Biochemist: The target is TolA from Pseudomonadales: MEAIQKDEAEVVEAVDTSESDQQLDEITQYKALIQQTMKRYWARPPSARNDMVVDLSISLLPGGEVKSVVIDRSSGNGAFDNSAVQAVQKAGRFSVPSDPVLFDRHFRHFKMRFKPDDLRY

The starting binder is a nanobody, numbered sequentially like the target: QVKLQESGGGLVQPGESLTLSCAVSVRIYGNSKLGWYRQAPGKQREMVASISDGGTTKYLDSVKGRFTVSRDNTKNTVKLQMNSLKPEDTAIYYCNAELEIFGIVSDYWGQGTQVTVSS

The predicted pose of the binder on its target:
């Protein structure tokens, strides 16, 4: 993205900001691994309902170590919200690509919509 | 795989209209925000129009009343109707999708389509 803003001709010819088919497949696979890790570490509280959703903002260090997790939008249920935050913290690390460009674009900062129904599968 | 493909750009005279279309390679479920950005030479990319999963639209002030964004989830498309085009609208227009995949919400971008309004 940033290279597009230097020169009009350079931006048009030098920079393709979209990912290749192979890169898109890789990004999708790592997102599935992140969800699997949440399934492994989530401890369902008694008050959780399947229709609850909490939005988390997550920041990672290169290599996938969790830097921070913040609730962006509460589900309205504190126990459920906290259980999602705790799952991120207990995981401590997510599998991420080693390519620093893919990591920076898609994994350094991301939002997770955490829902019990998505974790059943 | 998620791919966005823009079409409909071109060269037009001031006051003419264009319709941009963007095909998204996956089904667009409700938990998505779709939109259009543009980047003129020497300028930063700016949001032009967005449309939420609930149908709420937002527009850049300079295009309000002239541009209309719409989405068709059954065809996996988002469109930008651009009326009363001005030379100032000349830019590369990019389709953007904020999609949720495996509970992870990320932005996806197309390659861009050139819109040129001659002076």
């Amino acid at each position: 993205m940033e290279a597009i803003q230097k020169d009009e001709a350079e931006v048009v010819e030098a920079v393709d900001t979209s990912e290749s088919d192979q890169q898109l497949d890789e990004i999708t696979q790592y997102k599935a691994l992140i969800q699997q890790t949440m399934k492994r570490y989530w401890a369902r509280p008694p008050s959780a309902r399947n229709d609850m959703v909490v939005d988390l903002s997550i920041s990672l260090l290169p290599g996938g170590e969790v830097k921070s997790v913040v609730i962006d939008r509460s589900s309205g249920n504190g126990a459920f919200d906290n259980s999602a935050v705790q799952a991120v913290q207990k995981a401590g690390r997510f599998s991420v690509p080693s390519d620093p460009v893919l990591f920076d674009r898609h994994f350094r900062h991301f939002k997770m919509r955490f829902k019990p129904d998505d974790l059943r599968y | 795989q998620v791919k966005l493909q823009e079409s409909g750009g071109g060269l037009v005279q001031p006051g003419e209209s264009l319709t941009l279309s963007c095909a998204v390679s996956v089904r667009i479920y409700g938990n998505s925000k779709l939109g259009w950005y543009r980047q003129a030479p020497g300028k930063q990319r700016e949001m032009v129009a967005s449309i939420s999963d609930g149908g709420t639209t937002k527009y850049l002030d300079s295009v309000k009343g002239r541009f209309t964004v719409s989405r068709d989830n059954t065809k996996n498309t988002v469109k930008l109707q651009m009326n009363s085009l001005k030379p100032e609208d000349t830019a590369i227009y990019y389709c953007n999708a904020e999609l949720e995949i495996f509970g992870i919400v990320s932005d996806y971008w197309g390659q861009g389509t050139q819109v040129t309004v001659s002076s």

Structural biologist: Every structure and outcome here is a computed prediction, unconfirmed by experiment.

Biochemist: The first step is T56S+L99N, in the binder's CDR2 and CDR3. Neither original residue has a steady contact with TolA. Tell me plainly whether the pair helps or harms predicted binding.

Structural biologist: It helps, and this variant becomes the current lead. The binder adopts a different pose, though neither new residue makes a steady contact. The effect may be indirect, perhaps through loop shape, and I can't credit either mutation alone.

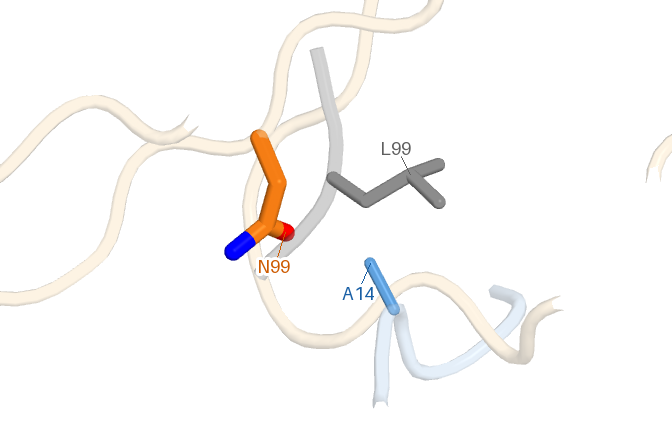
L99N near target A14, with the old side chain gray, the new one orange and target residues blue. Each close-up shows one of several predicted models, with close polar atoms joined by dashes; the text goes by what most predictions agree on, which may be fewer bonds.

Biochemist: In CDR1, R27 forms a salt bridge with target D21. In CDR3, E100 pairs with target R113 and K115, close to the like-charged D118. What happens to predicted affinity with R27S+E100W?

Structural biologist: It falls sharply, so the current lead stays. The variant has no reliable placement on TolA. Removing charge pairs from two loops at once is a plausible cause.

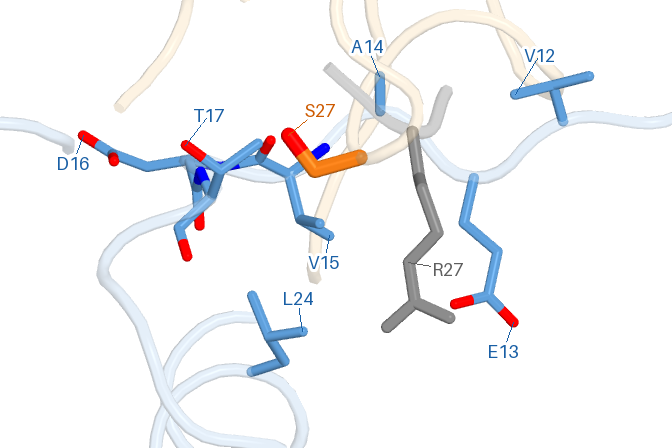
R27S, shown with target residues V12 through T17 and L24.

Biochemist: V105 in CDR3 makes a backbone-to-backbone hydrogen bond with target K111 and rests against K111 and R113. Is V105F expected to make the binder less effective?

Structural biologist: Yes, much less effective, and it is dropped. No convincing pose emerges. The larger ring may be hard to accommodate in this version of the binder, but there are no contacts to confirm that.

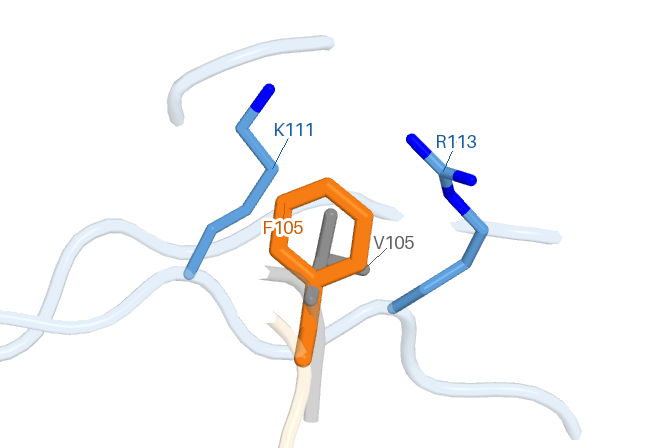
V105F beside target K111 and R113.

Biochemist: In CDR3, F102 lies against target T28, K31, A32 and Q35, while I104 touches target K31, F110 and M112. Does F102T+I104L help or harm modelled binding?

Structural biologist: It harms it badly, and the current lead stands. The binder's position becomes uncertain. Threonine offers the target helix far less surface than a ring, and leucine branches differently from isoleucine, so either could spoil the fit.

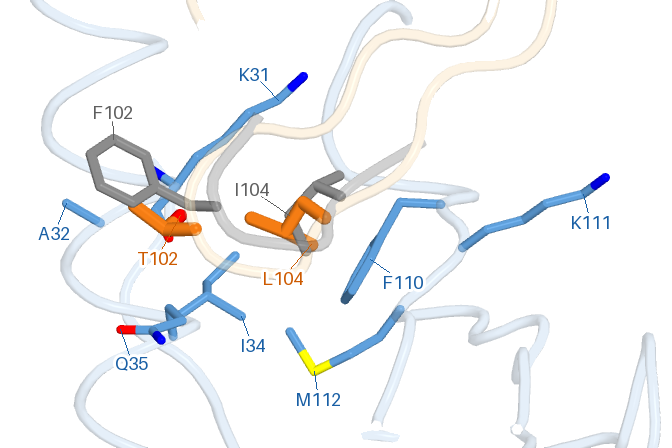
F102T+I104L among target K31, A32, I34, Q35, F110 and M112.

Biochemist: F102L+V105H replaces that same binder ring on the helix, along with the valine beside target K111 and R113. What happens to expected affinity?

Structural biologist: It drops steeply, so neither mutation is kept. There is no trustworthy pose to inspect. Leucine lacks the flat aromatic face, and polar histidine may sit poorly between two basic side chains, but their effects can't be separated.

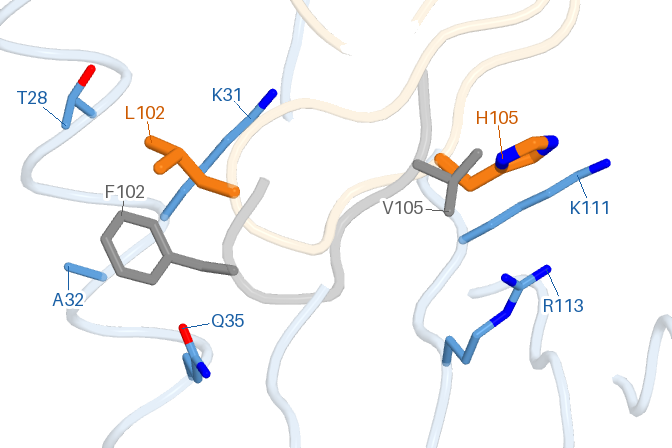
F102L+V105H with target T28, K31, A32, Q35, K111 and R113.

Biochemist: Y29 in CDR1 has no steady target contact. Binder F102, besides covering the helix, hydrogen-bonds through its backbone to target Q35. Does Y29F+F102Y render the binder less effective in the prediction?

Structural biologist: No, more effective, and both mutations join the current lead. Y102 keeps the same contacts. The pose shifts, and binder R27 gains a salt bridge with target D25 and a hydrogen bond to the backbone of target D21. Those additions may explain the gain, though either mutation could be responsible.

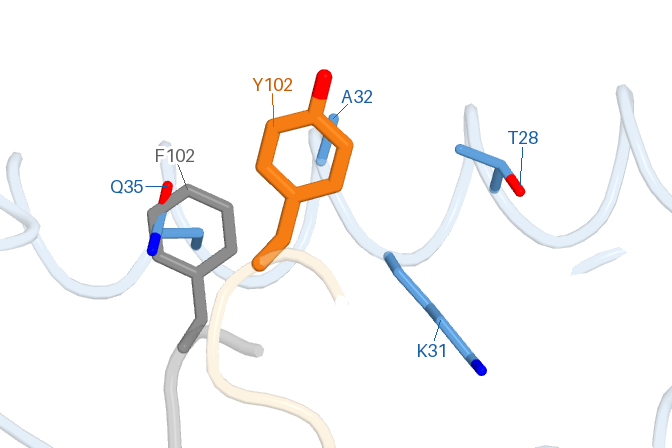
F102Y against target T28, K31, A32 and Q35.

Biochemist: Binder E100 still pairs with target R113 and K115, and its neighbour I101 leans on target K31. Tell me whether E100W+I101Y helps or harms predicted binding.

Structural biologist: It harms it, and the pair is discarded. W100 touches target R113 without the salt bridges, and Y101 only grazes target T28 and K31. As the pose shifts, binder E98 and V105 also lose their contacts with R113. New contacts elsewhere, including a salt bridge from binder K3 to target D21, apparently don't compensate.

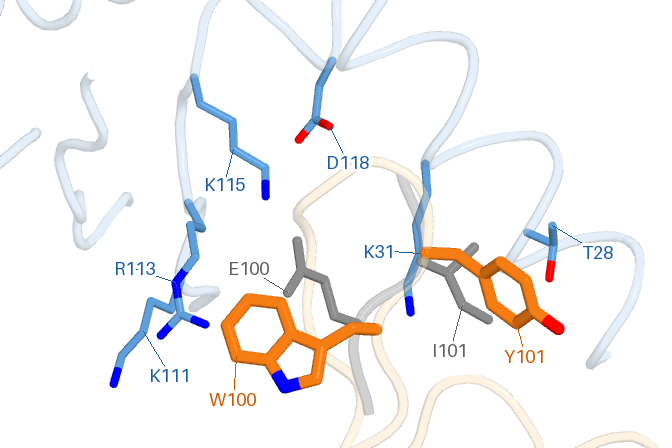
E100W+I101Y near target T28, K31, R113, K115 and D118.

Biochemist: In the current lead, V105 still lies against target K111 and R113, bonded to the K111 backbone. What happens to computed affinity when V105F is introduced here?

Structural biologist: It rises, and F105 is carried forward. It keeps the backbone bond and lies against both long side chains. The pose shifts, bringing framework V2 against target E19 and L24, with a backbone bond to E19, while binder E98 and E100 lose salt bridges to target R113. This same mutation fared badly before Y29F+F102Y, so that pair seems to create a setting in which the ring fits.

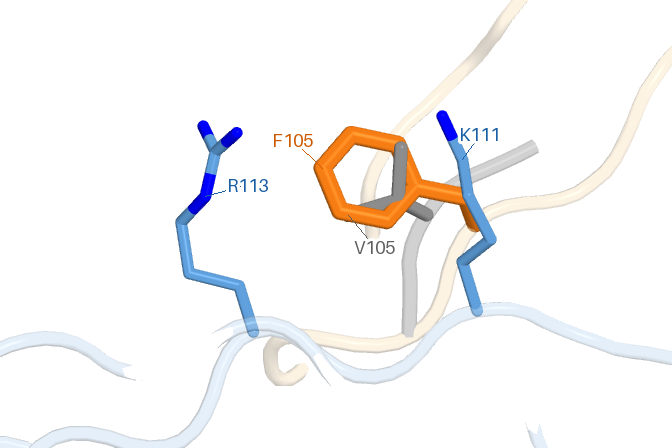
V105F with target K111 and R113.

Biochemist: Binder F105 now covers target K111 and R113, while D107, also in CDR3, only brushes target H106. Is F105Q+D107T predicted to make the binder less effective?

Structural biologist: Yes, far less effective, so the current lead is unchanged. Q105 keeps its hold on target K111 but loses R113, and T107 has no steady partner. In the shifted pose, binder S106 loses target H106, and binder I104 loses its backbone bond to target K31. Removing the ring may loosen the loop, although D107T could contribute too.

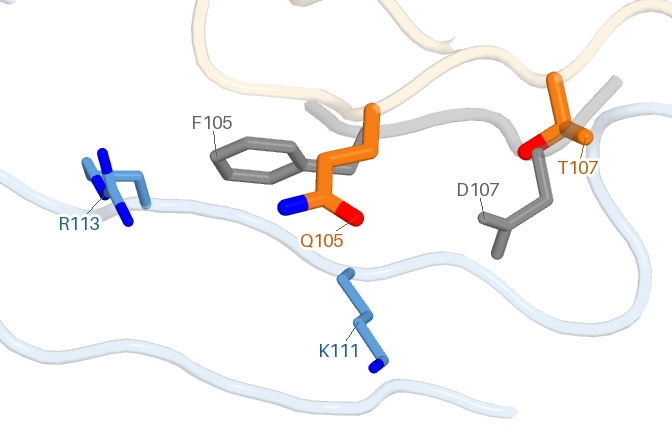
F105Q+D107T near target K111 and R113.

Biochemist: Y108, at the end of CDR3, sits against target E19, L24 and H106. Does Y108W help or harm modelled binding?

Structural biologist: Neither, really, and the current lead keeps tyrosine. With a shift in pose, W108 still touches target L24 and H106 and now hydrogen-bonds to E19. Either aromatic ring seems able to cover this patch.

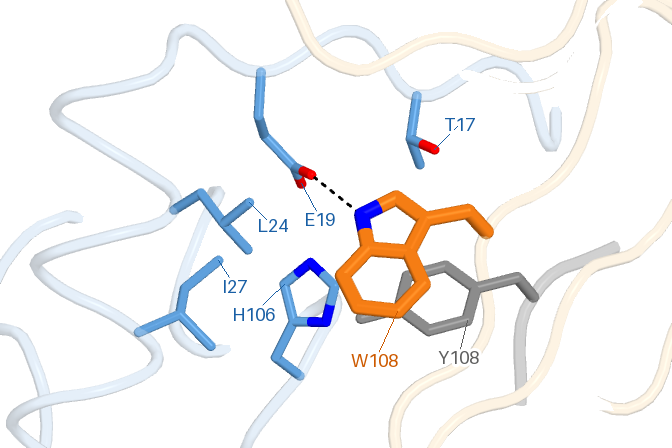
Y108W among target T17, E19, L24, I27 and H106.

Biochemist: Binder Y102 now rests on target K31, A32 and Q35. What happens to predicted affinity with Y102E?

Structural biologist: It falls, so tyrosine stays. E102 touches target A32 and makes a backbone hydrogen bond to Q35, but the packing against K31 and Q35 is gone, and no salt bridge to K31 appears. Binder I101 picks up target T28. This face of the helix seems to prefer a broad ring to a negative charge.

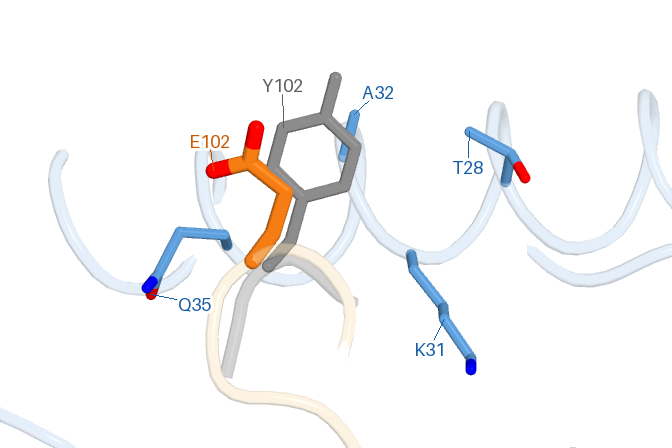
Y102E beside target T28, K31, A32 and Q35.

Biochemist: Binder R27 pairs with target D21 and D25, bonds to the D21 backbone and touches L24. In CDR3, S106 hydrogen-bonds to target K31 and H106. Is R27K+S106I expected to leave the binder less effective?

Structural biologist: Yes, by a wide margin, and neither is kept. K27 retains only the salt bridge to target D21. I106 touches target K31 but makes neither hydrogen bond, and the pose shifts. Lysine lacks arginine's forked tip and isoleucine lacks serine's hydroxyl, so both could be costly.

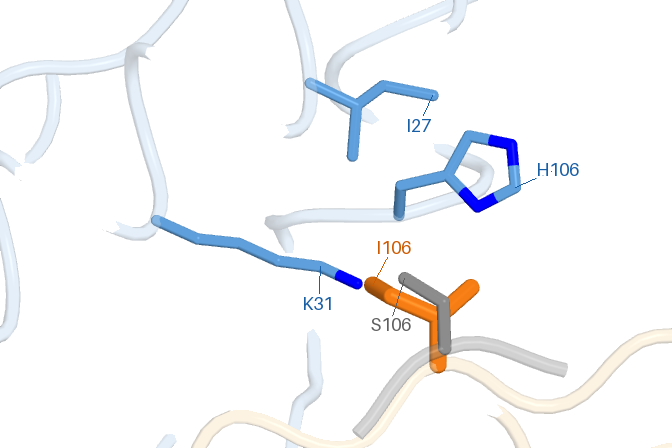
S106I with target I27, K31 and H106.

Biochemist: Binder I104 nestles among target K31, I34, F110 and M112, with a backbone bond to K31. Tell me whether I104A+S106N, which also replaces the serine linking target K31 and H106, helps or harms predicted binding.

Structural biologist: It harms it greatly, and the current lead holds. The binder can't be placed with confidence. Alanine would probably leave the hydrophobic pocket underfilled, while asparagine may not reproduce serine's bonding geometry.

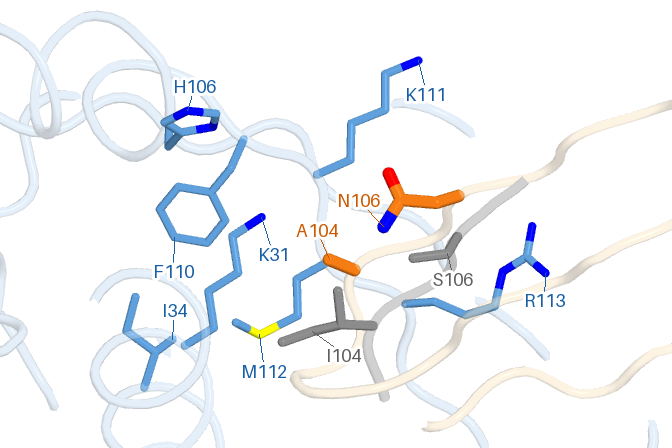
I104A+S106N among target K31, I34, H106, F110 and M112.

Biochemist: What happens to computed affinity with I104Y alone, at the binder position facing target I34, F110 and M112?

Structural biologist: It falls a long way, so isoleucine stays. No dependable pose results. Tyrosine may be too bulky or too polar for the pocket. Leucine and alanine also fared badly here, which suggests a close fit to isoleucine, though both came with a second mutation.

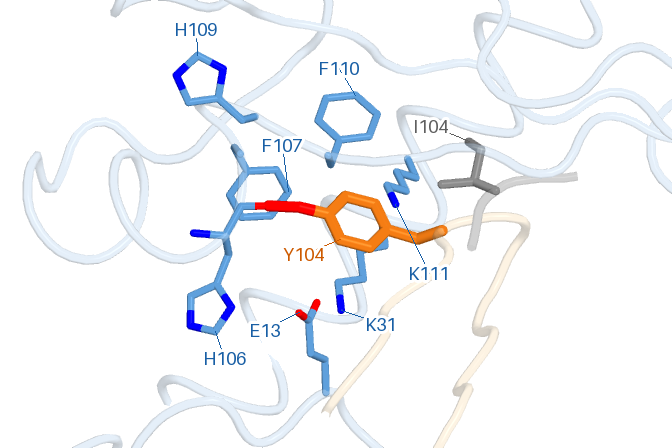
I104Y near target K31, H106, F107, H109, F110 and K111.

Biochemist: I28 in CDR1 makes only glancing contact with target L24, and binder S106 still links target K31 and H106. Does I28F+S106Q render the modelled binder less effective?

Structural biologist: Yes, less effective, and the pair is set aside. F28 settles against target L24. Q106 touches target H106 and bonds to the H109 backbone, but loses both of serine's hydrogen bonds. The pose shifts, and binder V2 trades target E19 and L24 for a bond to target R105. The new contacts seem worth less than those they displace.

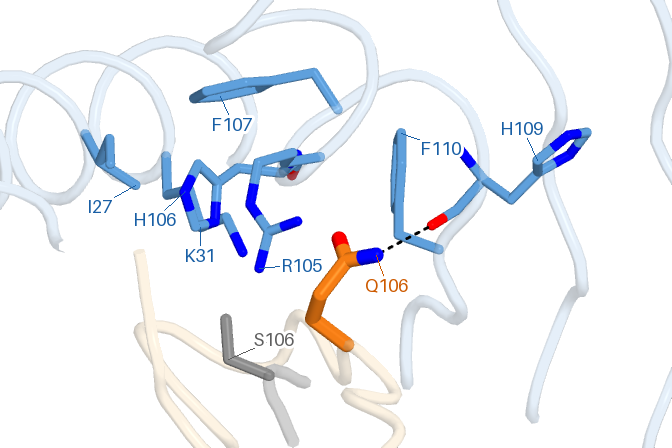
S106Q with target K31, R105, H106 and H109.

Biochemist: Take S106A by itself, trimming the binder serine that bonds to target K31 and H106. Does it help or harm expected binding?

Structural biologist: It harms it severely, and the current lead keeps serine. The variant has no well-defined pose. Since only a hydroxyl is removed, this step is the clearest sign that its hydrogen bonds matter, and it fits the losses in the variants carrying isoleucine, asparagine or glutamine here.

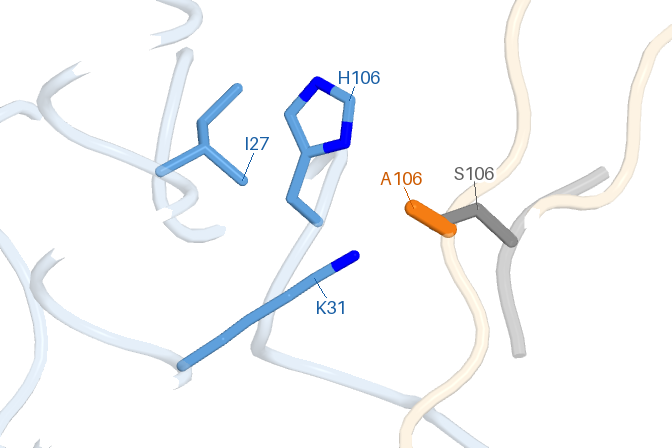
S106A beside target I27, K31 and H106.

Biochemist: Binder Y102 covers target K31, A32 and Q35, and binder Y108 covers target E19, L24 and H106. What happens to predicted affinity with Y102L+Y108W?

Structural biologist: It falls, and the current lead remains. W108 keeps all three partners, but L102 packs against only target A32, with a backbone bond to Q35. Binder I104 loses its bond to target K31, and binder S106 loses target H106. Because Y108W alone changes little, losing the ring at 102 is the likelier cause.

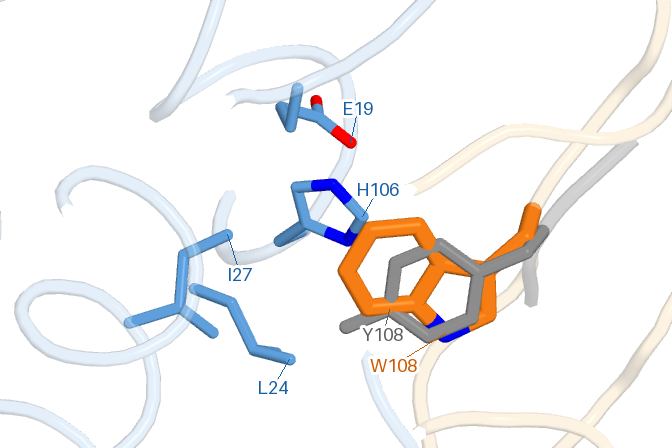
Y108W with target E19, L24, I27 and H106.

Biochemist: Which design comes out best overall?

Structural biologist: The one carrying Y29F+T56S+L99N+F102Y+V105F. It is predicted to bind far better than the starting design, with moderate confidence in the interface. Its sequence is: QVKLQESGGGLVQPGESLTLSCAVSVRIFGNSKLGWYRQAPGKQREMVASISDGGSTKYLDSVKGRFTVSRDNTKNTVKLQMNSLKPEDTAIYYCNAENEIYGIFSDYWGQGTQVTVSS

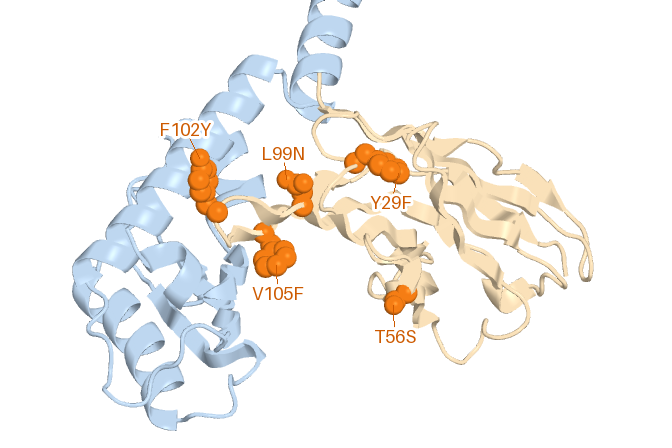
The final complex, with TolA pale blue, the binder pale orange and the side chains that differ from the start as orange spheres.

Biochemist: So what does this target want from a binder?

Structural biologist: The predictions favor a CDR3 that grips both a helix and a strand of TolA. Binder G103 and F105 pair backbone to backbone with target R113 and K111. Around that pairing, the binder does best with an aromatic ring at 102 over target K31, A32 and Q35, isoleucine at 104 against target I34, F110 and M112, and serine at 106 bonding to target K31 and H106. Binder position 108 accepts tyrosine or tryptophan, while phenylalanine at 105 is favored only once Y29F+F102Y is present. In CDR1, arginine at 27 complements target D21 and D25, though no step isolates its contribution.

The predictions argue against removing the ring at 102, reshaping the side chain at 104 or replacing the serine at 106. More tentatively, since they come only in pairs, they disfavor replacing binder R27, putting tryptophan at 100, or putting histidine or glutamine at 105.